The target is a tail protein from a viral metagenome.

Target sequence: MATYQIGETVICSITVKDSDGALQNAATSMNVAISRYFPAASIIVAGTTAMTGGGSAGAYSYDFASAGNIAGKYRITYTAVDGTRTTIQDDEFELD

Starting nanobody, numbered sequentially along the chain: EVQLVESGGGLVQAGGSLRLSCVASGIELSENIFAWYRQPPGNERDWVATIAVNGATYADSVKGRFTVSRDNAKNTLYLQMNSLEPEDTATYYCWDILLRIWGQGTLVTVSS

Predicted complex (target, then binder):
Amino acid sequence: MATYQIGETVICSITVKDSDGALQNAATSMNVAISRYFPAASIIVAGTTAMTGGGSAGAYSYDFASAGNIAGKYRITYTAVDGTRTTIQDDEFELD
Amino acid sequence: EVQLVESGGGLVQAGGSLRLSCVASGIELSENIFAWYRQPPGNERDWVATIAVNGATYADSVKGRFTVSRDNAKNTLYLQMNSLEPEDTATYYCWDILLRIWGQGTLVTVSS
Repeated sequence: MATYQIGETVICSITVKDSDGALQNAATSMNVAISRYFPAASIIVAGTTAMTGGGSAGAYSYDFASAGNIAGKYRITYTAVDGTRTTIQDDEFELD
Repeated sequence: EVQLVESGGGLVQAGGSLRLSCVASGIELSENIFAWYRQPPGNERDWVATIAVNGATYADSVKGRFTVSRDNAKNTLYLQMNSLEPEDTATYYCWDILLRIWGQGTLVTVSS
């Protein structure tokens, strides 16, 4: 789990492939959320937030500006929708 | 404090319909991602459906019969259940995916 100082930009990134094994993904959507789970539960970046990228490399990113947030433990949630399929993967970081 | 409260469960005859509600408090529904699960008597919780940003996905056993939706103004998630079968008898739970919070559940009993 990476640790950042409040005010740093946390780069949230993920790479996806389609079900046919191609590097480029034709996902219907790719979204990110950031929630704090410690010391208290809160949604920080709404789950409807679209990520930047896709296309040729299937790489997606979101820059999270952490200024204005409190120290604690945070979860990044990636949600991909591709037709009738939803894929969810998460990551975590800490702010000091 | 974040809470999820399900309602709308009850006794219904096979072939009938019910709509379940899940009212969220302490969070905005529009900022979150949710799922419905069900627990048949004496069994484990089974995934039913997920409602995400740009669509919903469903378990094969409920496709074409169940539909999820949300009403952001009422902070409420819905599960519309049509063509109910006795095998749909279960306690139905909503699940907050981002915050990992369960509701208390609502019992649905489908009689033949």

All structures and binding outcomes described here were predicted from computed models of the complex, and none was measured.

## Candidate 1

The starting nanobody received Asn32 to Leu, Thr50 to Leu and Ile97 to Leu, and predicted affinity was lower. Leu32 and Leu97 lay against target Ile43 and Ile88, respectively, like their predecessors. Thr50 had only grazed target Thr86, whereas Leu50 packed against Thr86 and Ile88. Elsewhere, binder Glu31 lost its backbone hydrogen bond to target Gly47, and binder Thr57 left target Thr84. Those losses may have outweighed the added packing, and the starting design was retained.

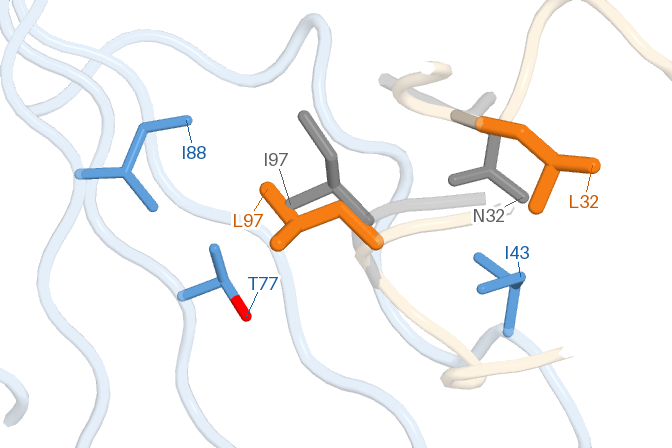
Binder Ile97 to Leu and Asn32 to Leu, with old side chains in gray, new ones in orange and target Ile43, Thr77 and Ile88 in blue. Only one of the repeated predictions is pictured each time, with dashes for its possible hydrogen bonds; the description keeps to bonds found in a majority of the models.

## Candidate 2

Together, binder Val53 to Phe, Thr57 to Trp and Leu98 to His were expected to reduce affinity greatly. Val53 had rested on target Thr48, Thr57 had hydrogen-bonded to target Thr86, and Leu98 had covered target Ala33 and Thr77. The mutant could not be placed reliably on the target, so its contacts were unknown. The bulky rings may have fitted poorly, and the set was discarded.

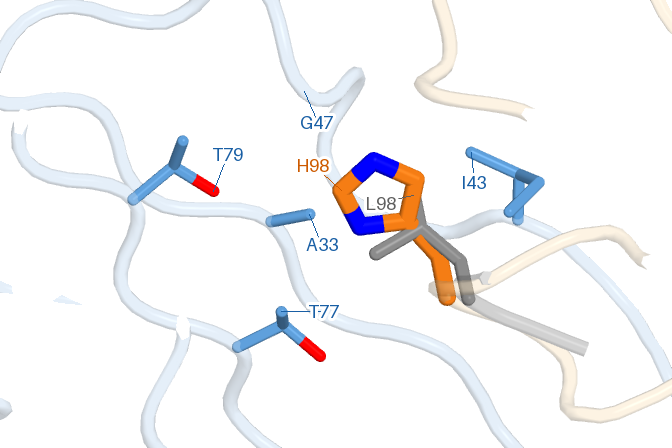
Binder Leu98 to His, with target Ala33, Ile43, Gly47, Thr77 and Thr79.

## Candidate 3

With binder Asn54 to Thr, in CDR2, predicted binding was essentially unchanged. The asparagine had hydrogen-bonded to target Ser29, while threonine only brushed target Thr28, Ser29 and Val81. That bond apparently contributed little, as is common when water can replace a polar partner. The mutation was not kept.

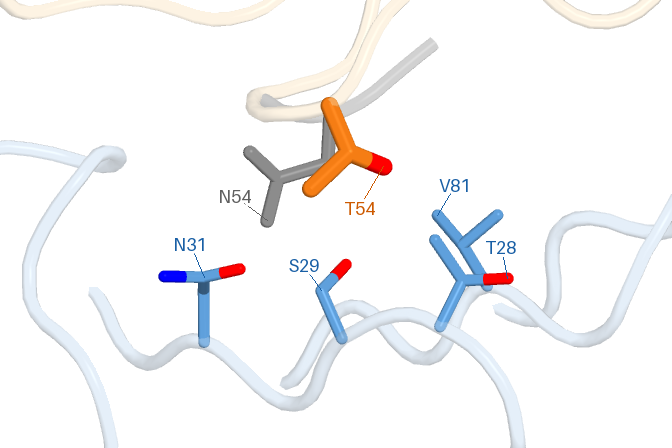
Binder Asn54 to Thr near target Thr28, Ser29, Asn31 and Val81.

## Candidate 4

Binder Val53 to Gly left predicted affinity about the same. Removing the side chain gave up most of the contact with target Thr48, and neighboring binder Asn54 lost its hydrogen bond to target Ser29. Neither interaction seemed essential, and the starting nanobody remained the best design so far.

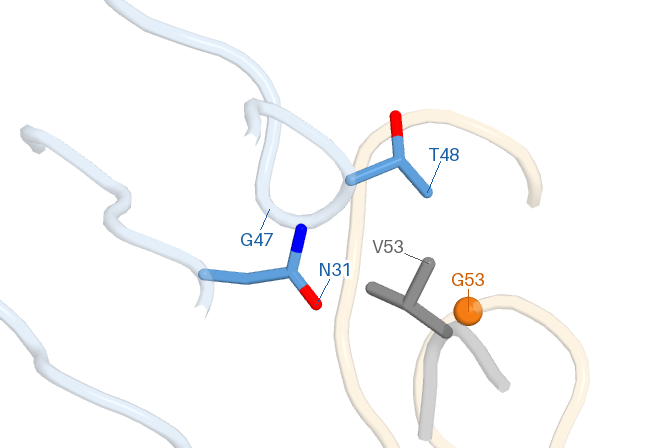
Binder Val53 to Gly beside target Asn31, Gly47 and Thr48.

## Candidate 5

A nanobody carrying Ala52 to Ile, Gly55 to Thr and Leu98 to Val was predicted to bind more tightly. Ala52 had scarcely reached target Thr79, but Ile52 packed against it and target Asn31. Thr55 made light contact with target Thr28 and Val81. Val98 kept target Ala33 and gained Ile43, although this model lacked Leu98's contact with Thr77 and backbone hydrogen bond to Ser35.

Better filling of the space at position 52 was a plausible cause, but no mutation was tested separately. All three were carried forward.

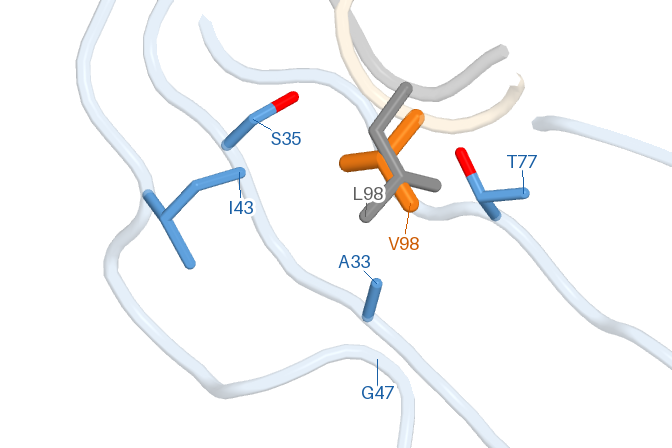
Binder Leu98 to Val among target Ala33, Ser35, Ile43, Gly47 and Thr77.

## Candidate 6

Ile33 to His, Val53 to Gly and Arg100 to His were added to candidate 5, and predicted binding was improved. His33 preserved the packing against target Gly47 and Thr79 and added a hydrogen bond to the Gly47 backbone. His100 stayed against target Arg75 and replaced the salt bridge to target Asp90 with a hydrogen bond, probably easing the repulsion between the two arginines.

Gly53 gave up target Thr48, while binder Ile52 left target Asn31 and spread onto Val81, Thr86 and Ile88. Binder Thr57 lost its hydrogen bond to target Thr86. The gain could not be assigned to one mutation, and this candidate became the best design so far.

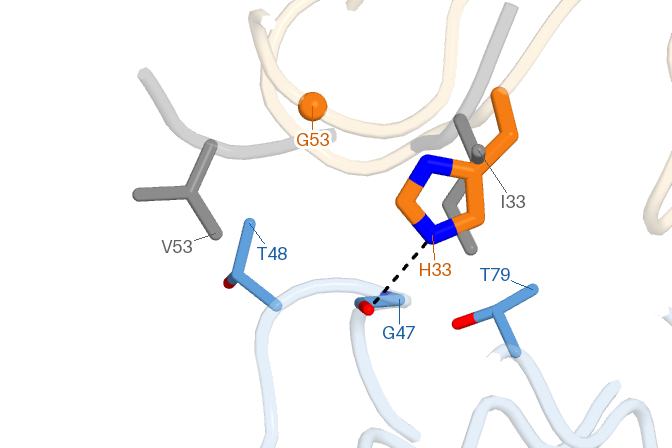
Binder Ile33 to His and Val53 to Gly, with target Gly47, Thr48 and Thr79.

## Candidate 7

After binder Ile52 to Val, Ile97 to Val and Leu99 to Gly, predicted affinity was far lower. Both isoleucines had leaned on target Ile88, and Leu99 had lain over target Ser42 and Ile43. No dependable model of the new complex emerged. Every mutation removed nonpolar surface, so lost packing was a likely explanation. Candidate 6 was retained.

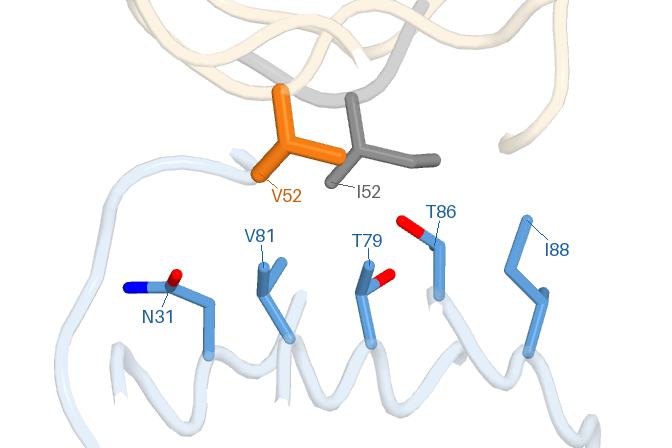
Binder Ile52 to Val, with target Asn31, Thr79, Val81, Thr86 and Ile88.

## Candidate 8

This candidate combined binder His33 to Asn, Asn54 to Asp and Val98 to Ile, and was predicted to bind much more weakly. Asn33 kept the hydrogen bond to target Gly47 but no longer reached Thr79, and position 54 remained out of steady contact. In candidate 6, Val98 had touched target Thr77 and made a backbone hydrogen bond to Ser35, and Ile98 did neither. Binder Ile52 also withdrew from target Val81, Thr86 and Ile88, suggesting a poorer fit across several loops. None of the mutations was kept.

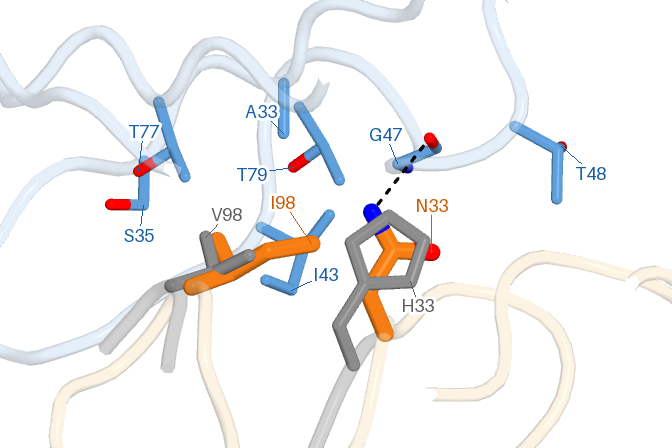
Binder Val98 to Ile and His33 to Asn, with target Ala33, Ser35, Ile43, Gly47, Thr77 and Thr79.

## Candidate 9

On its own, binder Asn32 to Ser in CDR1 was expected to enhance affinity. Both side chains merely skimmed target Ile43, so their direct contacts did not explain the gain. Binder Glu31 came to rest on Ile43 as binder Val98 moved off it, hinting that the smaller residue let the loop settle differently. Ser32 joined the best design so far.

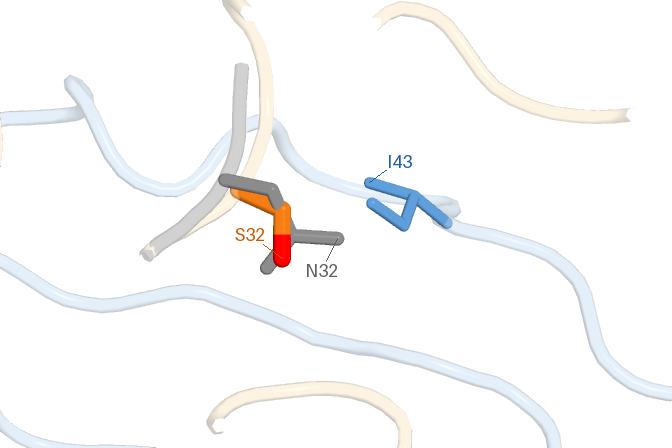
Binder Asn32 to Ser next to target Ile43.

## Candidate 10

With Ile27 to Leu, Val98 to Thr and Leu99 to Ile in the binder, predicted binding was sharply reduced. Leu27 kept little of Ile27's contact with target Ile43. Thr98 made backbone hydrogen bonds to target Ser35 and Thr77 but lost the packing against Ala33 and Thr77. Ile99 sat on target Ser35 instead of Ser42 and Ile43. These similar-sized replacements thus uncovered nonpolar target surface, which probably hurt, and they were dropped.

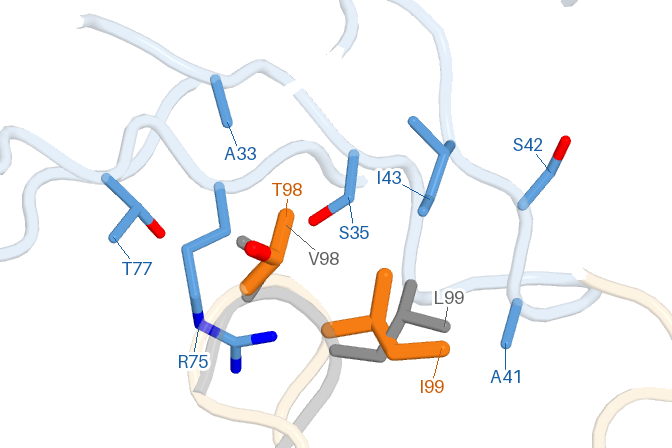
Binder Val98 to Thr and Leu99 to Ile, with target Ala33, Ser35, Ser42, Ile43 and Thr77.

## Candidate 11

Binder His33 to Leu, Thr57 to Ile and Ile97 to Thr gave a much lower predicted affinity. Leu33 lay against target Gly47 and Thr79 but could not supply histidine's side-chain hydrogen bond. Ile57 firmed up a faint contact with target Thr84, while Thr97 brought a polar hydroxyl near nonpolar target Ile88. Binder Glu31, Ile52 and Thr55 lost their hold on target Ala46, Ile88 and Val81, respectively. Both bonding and packing may have suffered, and candidate 9 stayed in place.

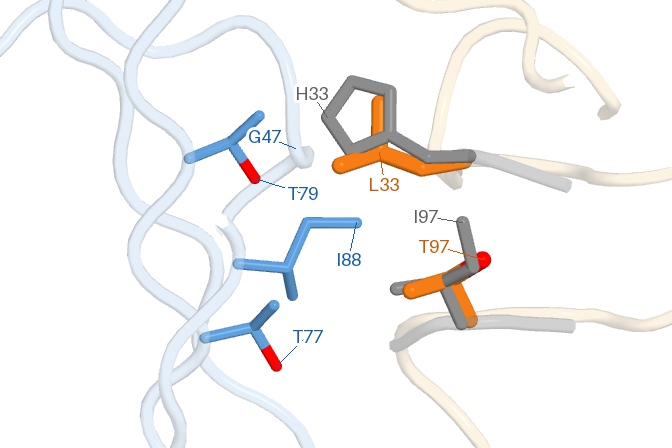
Binder His33 to Leu and Ile97 to Thr, with target Gly47, Thr77, Thr79 and Ile88.

## Candidate 12

The single binder mutation His100 to Glu was expected to reduce affinity. Glutamate formed a salt bridge with target Arg75, but it lost histidine's hydrogen bond to target Asp90 and put a negative charge beside that aspartate. This mirrored the original Arg100: either charge met both an attractive and a repulsive neighbor. Histidine, being mostly neutral, probably avoided the conflict, and it was retained.

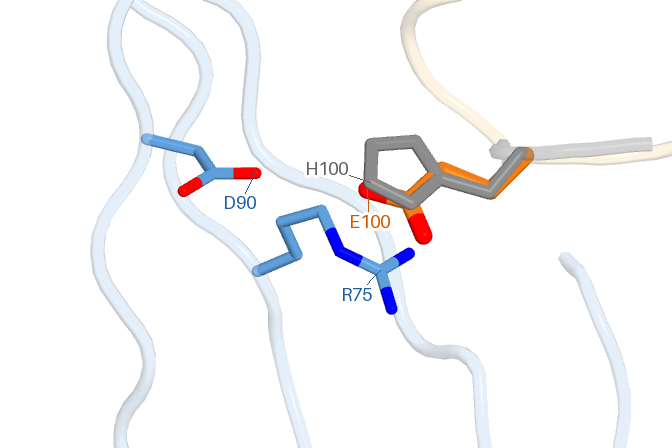
Binder His100 to Glu beside target Arg75 and Asp90.

## Candidate 13

With only Val98 to Thr, the nanobody was predicted to bind more weakly. The backbone hydrogen bond to target Ser35 survived, but the side chain left target Ala33 and Thr77 for Ile43. Threonine resembles valine in shape, with a hydroxyl replacing a methyl, so the result suggested that nonpolar character mattered here. Val98 was kept.

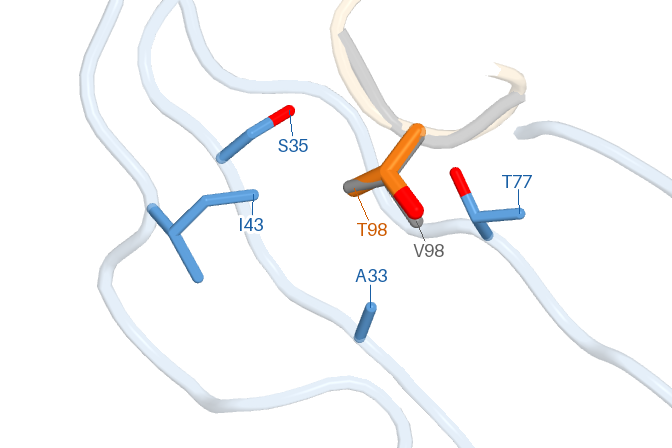
Binder Val98 to Thr among target Ala33, Ser35, Ile43 and Thr77.

## Candidate 14

Binder Glu31 to Leu, Thr55 to Ala and Thr57 to Trp were made together, and predicted binding was greatly reduced. Leu31 retained target Ile43 and the backbone bond to Gly47 but lost Ala46. Ala55 gave up target Val81, while Trp57 spread over Val81, Arg85 and Thr86. Binder Ile52 lost target Val81, Thr86 and Ile88, so the large indole may have displaced it. The candidate was set aside.

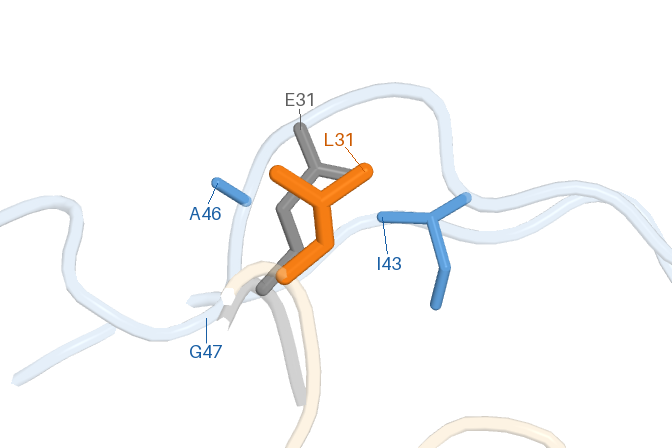
Binder Glu31 to Leu near target Ile43, Ala46 and Gly47.

## Candidate 15

For binder Glu31 to Arg, Thr55 to Arg and Val98 to Thr, predicted affinity was far lower. Arg31 kept the old contacts and added hydrogen bonds to the backbone of target Ile43 and Ile44, and Arg55 still lay on target Val81. Thr98 again lost the packing against target Ala33 and Thr77. The drop exceeded that for Thr98 alone, suggesting a cost from the arginines that the contacts did not explain. Nothing was carried forward.

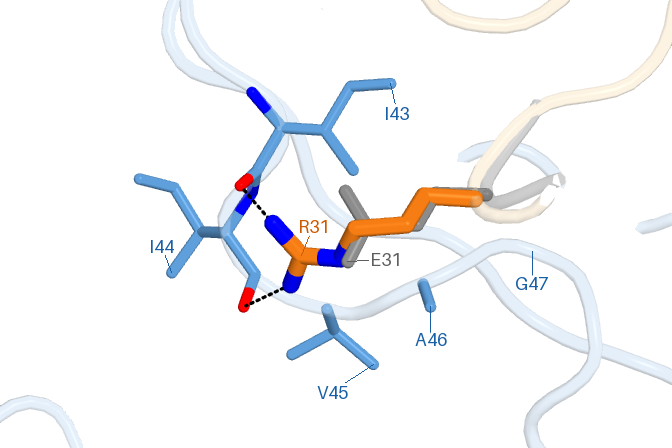
Binder Glu31 to Arg alongside target Ile43 through Gly47.

## Candidate 16

The combination of binder Thr55 to Ile, Ile97 to Val and Val98 to Ala was expected to reduce affinity substantially. Ile55 and Val97 maintained contact with target Val81 and Ile88, respectively. Ala98 made backbone hydrogen bonds to target Ser35 and Arg75 but no longer covered Ala33 and Thr77. Binder His33 switched its hydrogen bond from target Gly47 to Thr79, and binder Ile52 lost target Val81. The new bonds apparently could not offset these losses, and candidate 9 was retained.

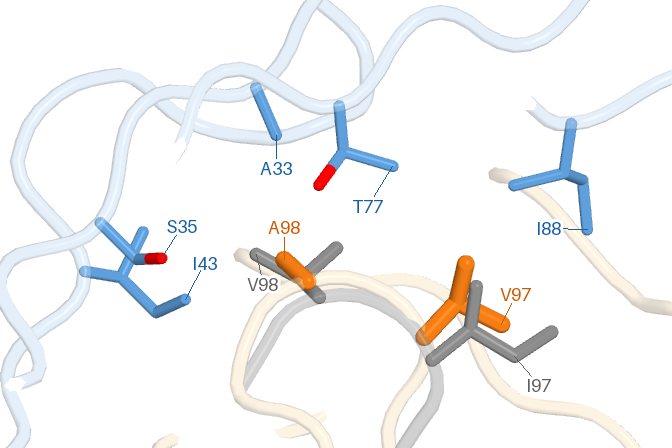
Binder Val98 to Ala and Ile97 to Val, with target Ala33, Ser35, Ile43, Thr77 and Ile88.

## Candidate 17

With Val98 to Thr, Leu99 to Phe and His100 to Tyr in CDR3, the nanobody was predicted to bind far more weakly. This stretch had engaged target Ala33, Ser35, Ser42, Ile43, Arg75, Thr77 and Asp90, but the mutant's placement was too uncertain to read contacts from. Larger rings may have compounded the cost of Thr98. The mutations were rejected.

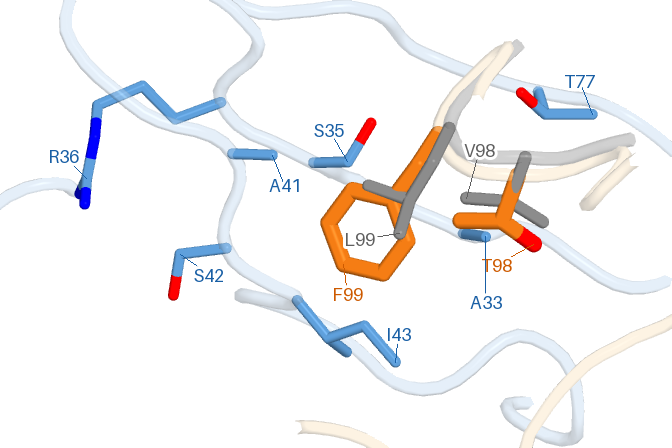
Binder Leu99 to Phe and Val98 to Thr, with target Ala33, Ser35, Ser42, Ile43 and Thr77.

## The final design and what the predictions favor

Candidate 9 was the best overall, with a predicted affinity far higher than that of the starting nanobody. It carried Asn32 to Ser, Ile33 to His, Ala52 to Ile, Val53 to Gly, Gly55 to Thr, Leu98 to Val and Arg100 to His.

Final sequence: EVQLVESGGGLVQAGGSLRLSCVASGIELSESHFAWYRQPPGNERDWVATIIGNTATYADSVKGRFTVSRDNAKNTLYLQMNSLEPEDTATYYCWDIVLHIWGQGTLVTVSS

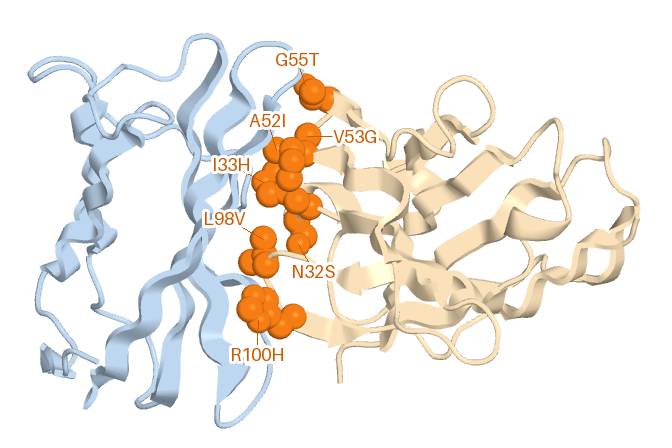
The whole final complex, with the target in pale blue, the binder in pale orange and side chains that differ from the start as orange spheres.

The predictions favored aliphatic side chains lying across the target's strands. Binder Ile52 covered target Thr79, Val81, Thr86 and Ile88, with binder Thr55 also on Val81 and binder Ile97 on Ile88. Binder Val98 sat on target Ala33 and Thr77 and bonded through its backbone to Ser35, while binder Ile27, Glu31 and Leu99 gathered around target Ile43.

The favored polar contacts joined the binder's Glu31 backbone and His33 to target Gly47, and binder His100 to target Asp90 beside Arg75. Single mutations supported serine over asparagine at binder position 32, valine over threonine at 98 and histidine over glutamate at 100, while positions 53 and 54 tolerated the changes tested alone. The other preferences came from grouped mutations and were less certain.

The predictions argued against a charge at binder position 100, a polar or very small residue at 98, trimming the nonpolar side chains at 52, 97 and 99, and tryptophan at 57. Extra hydrogen bonds did not rescue predicted affinity when nonpolar packing was lost.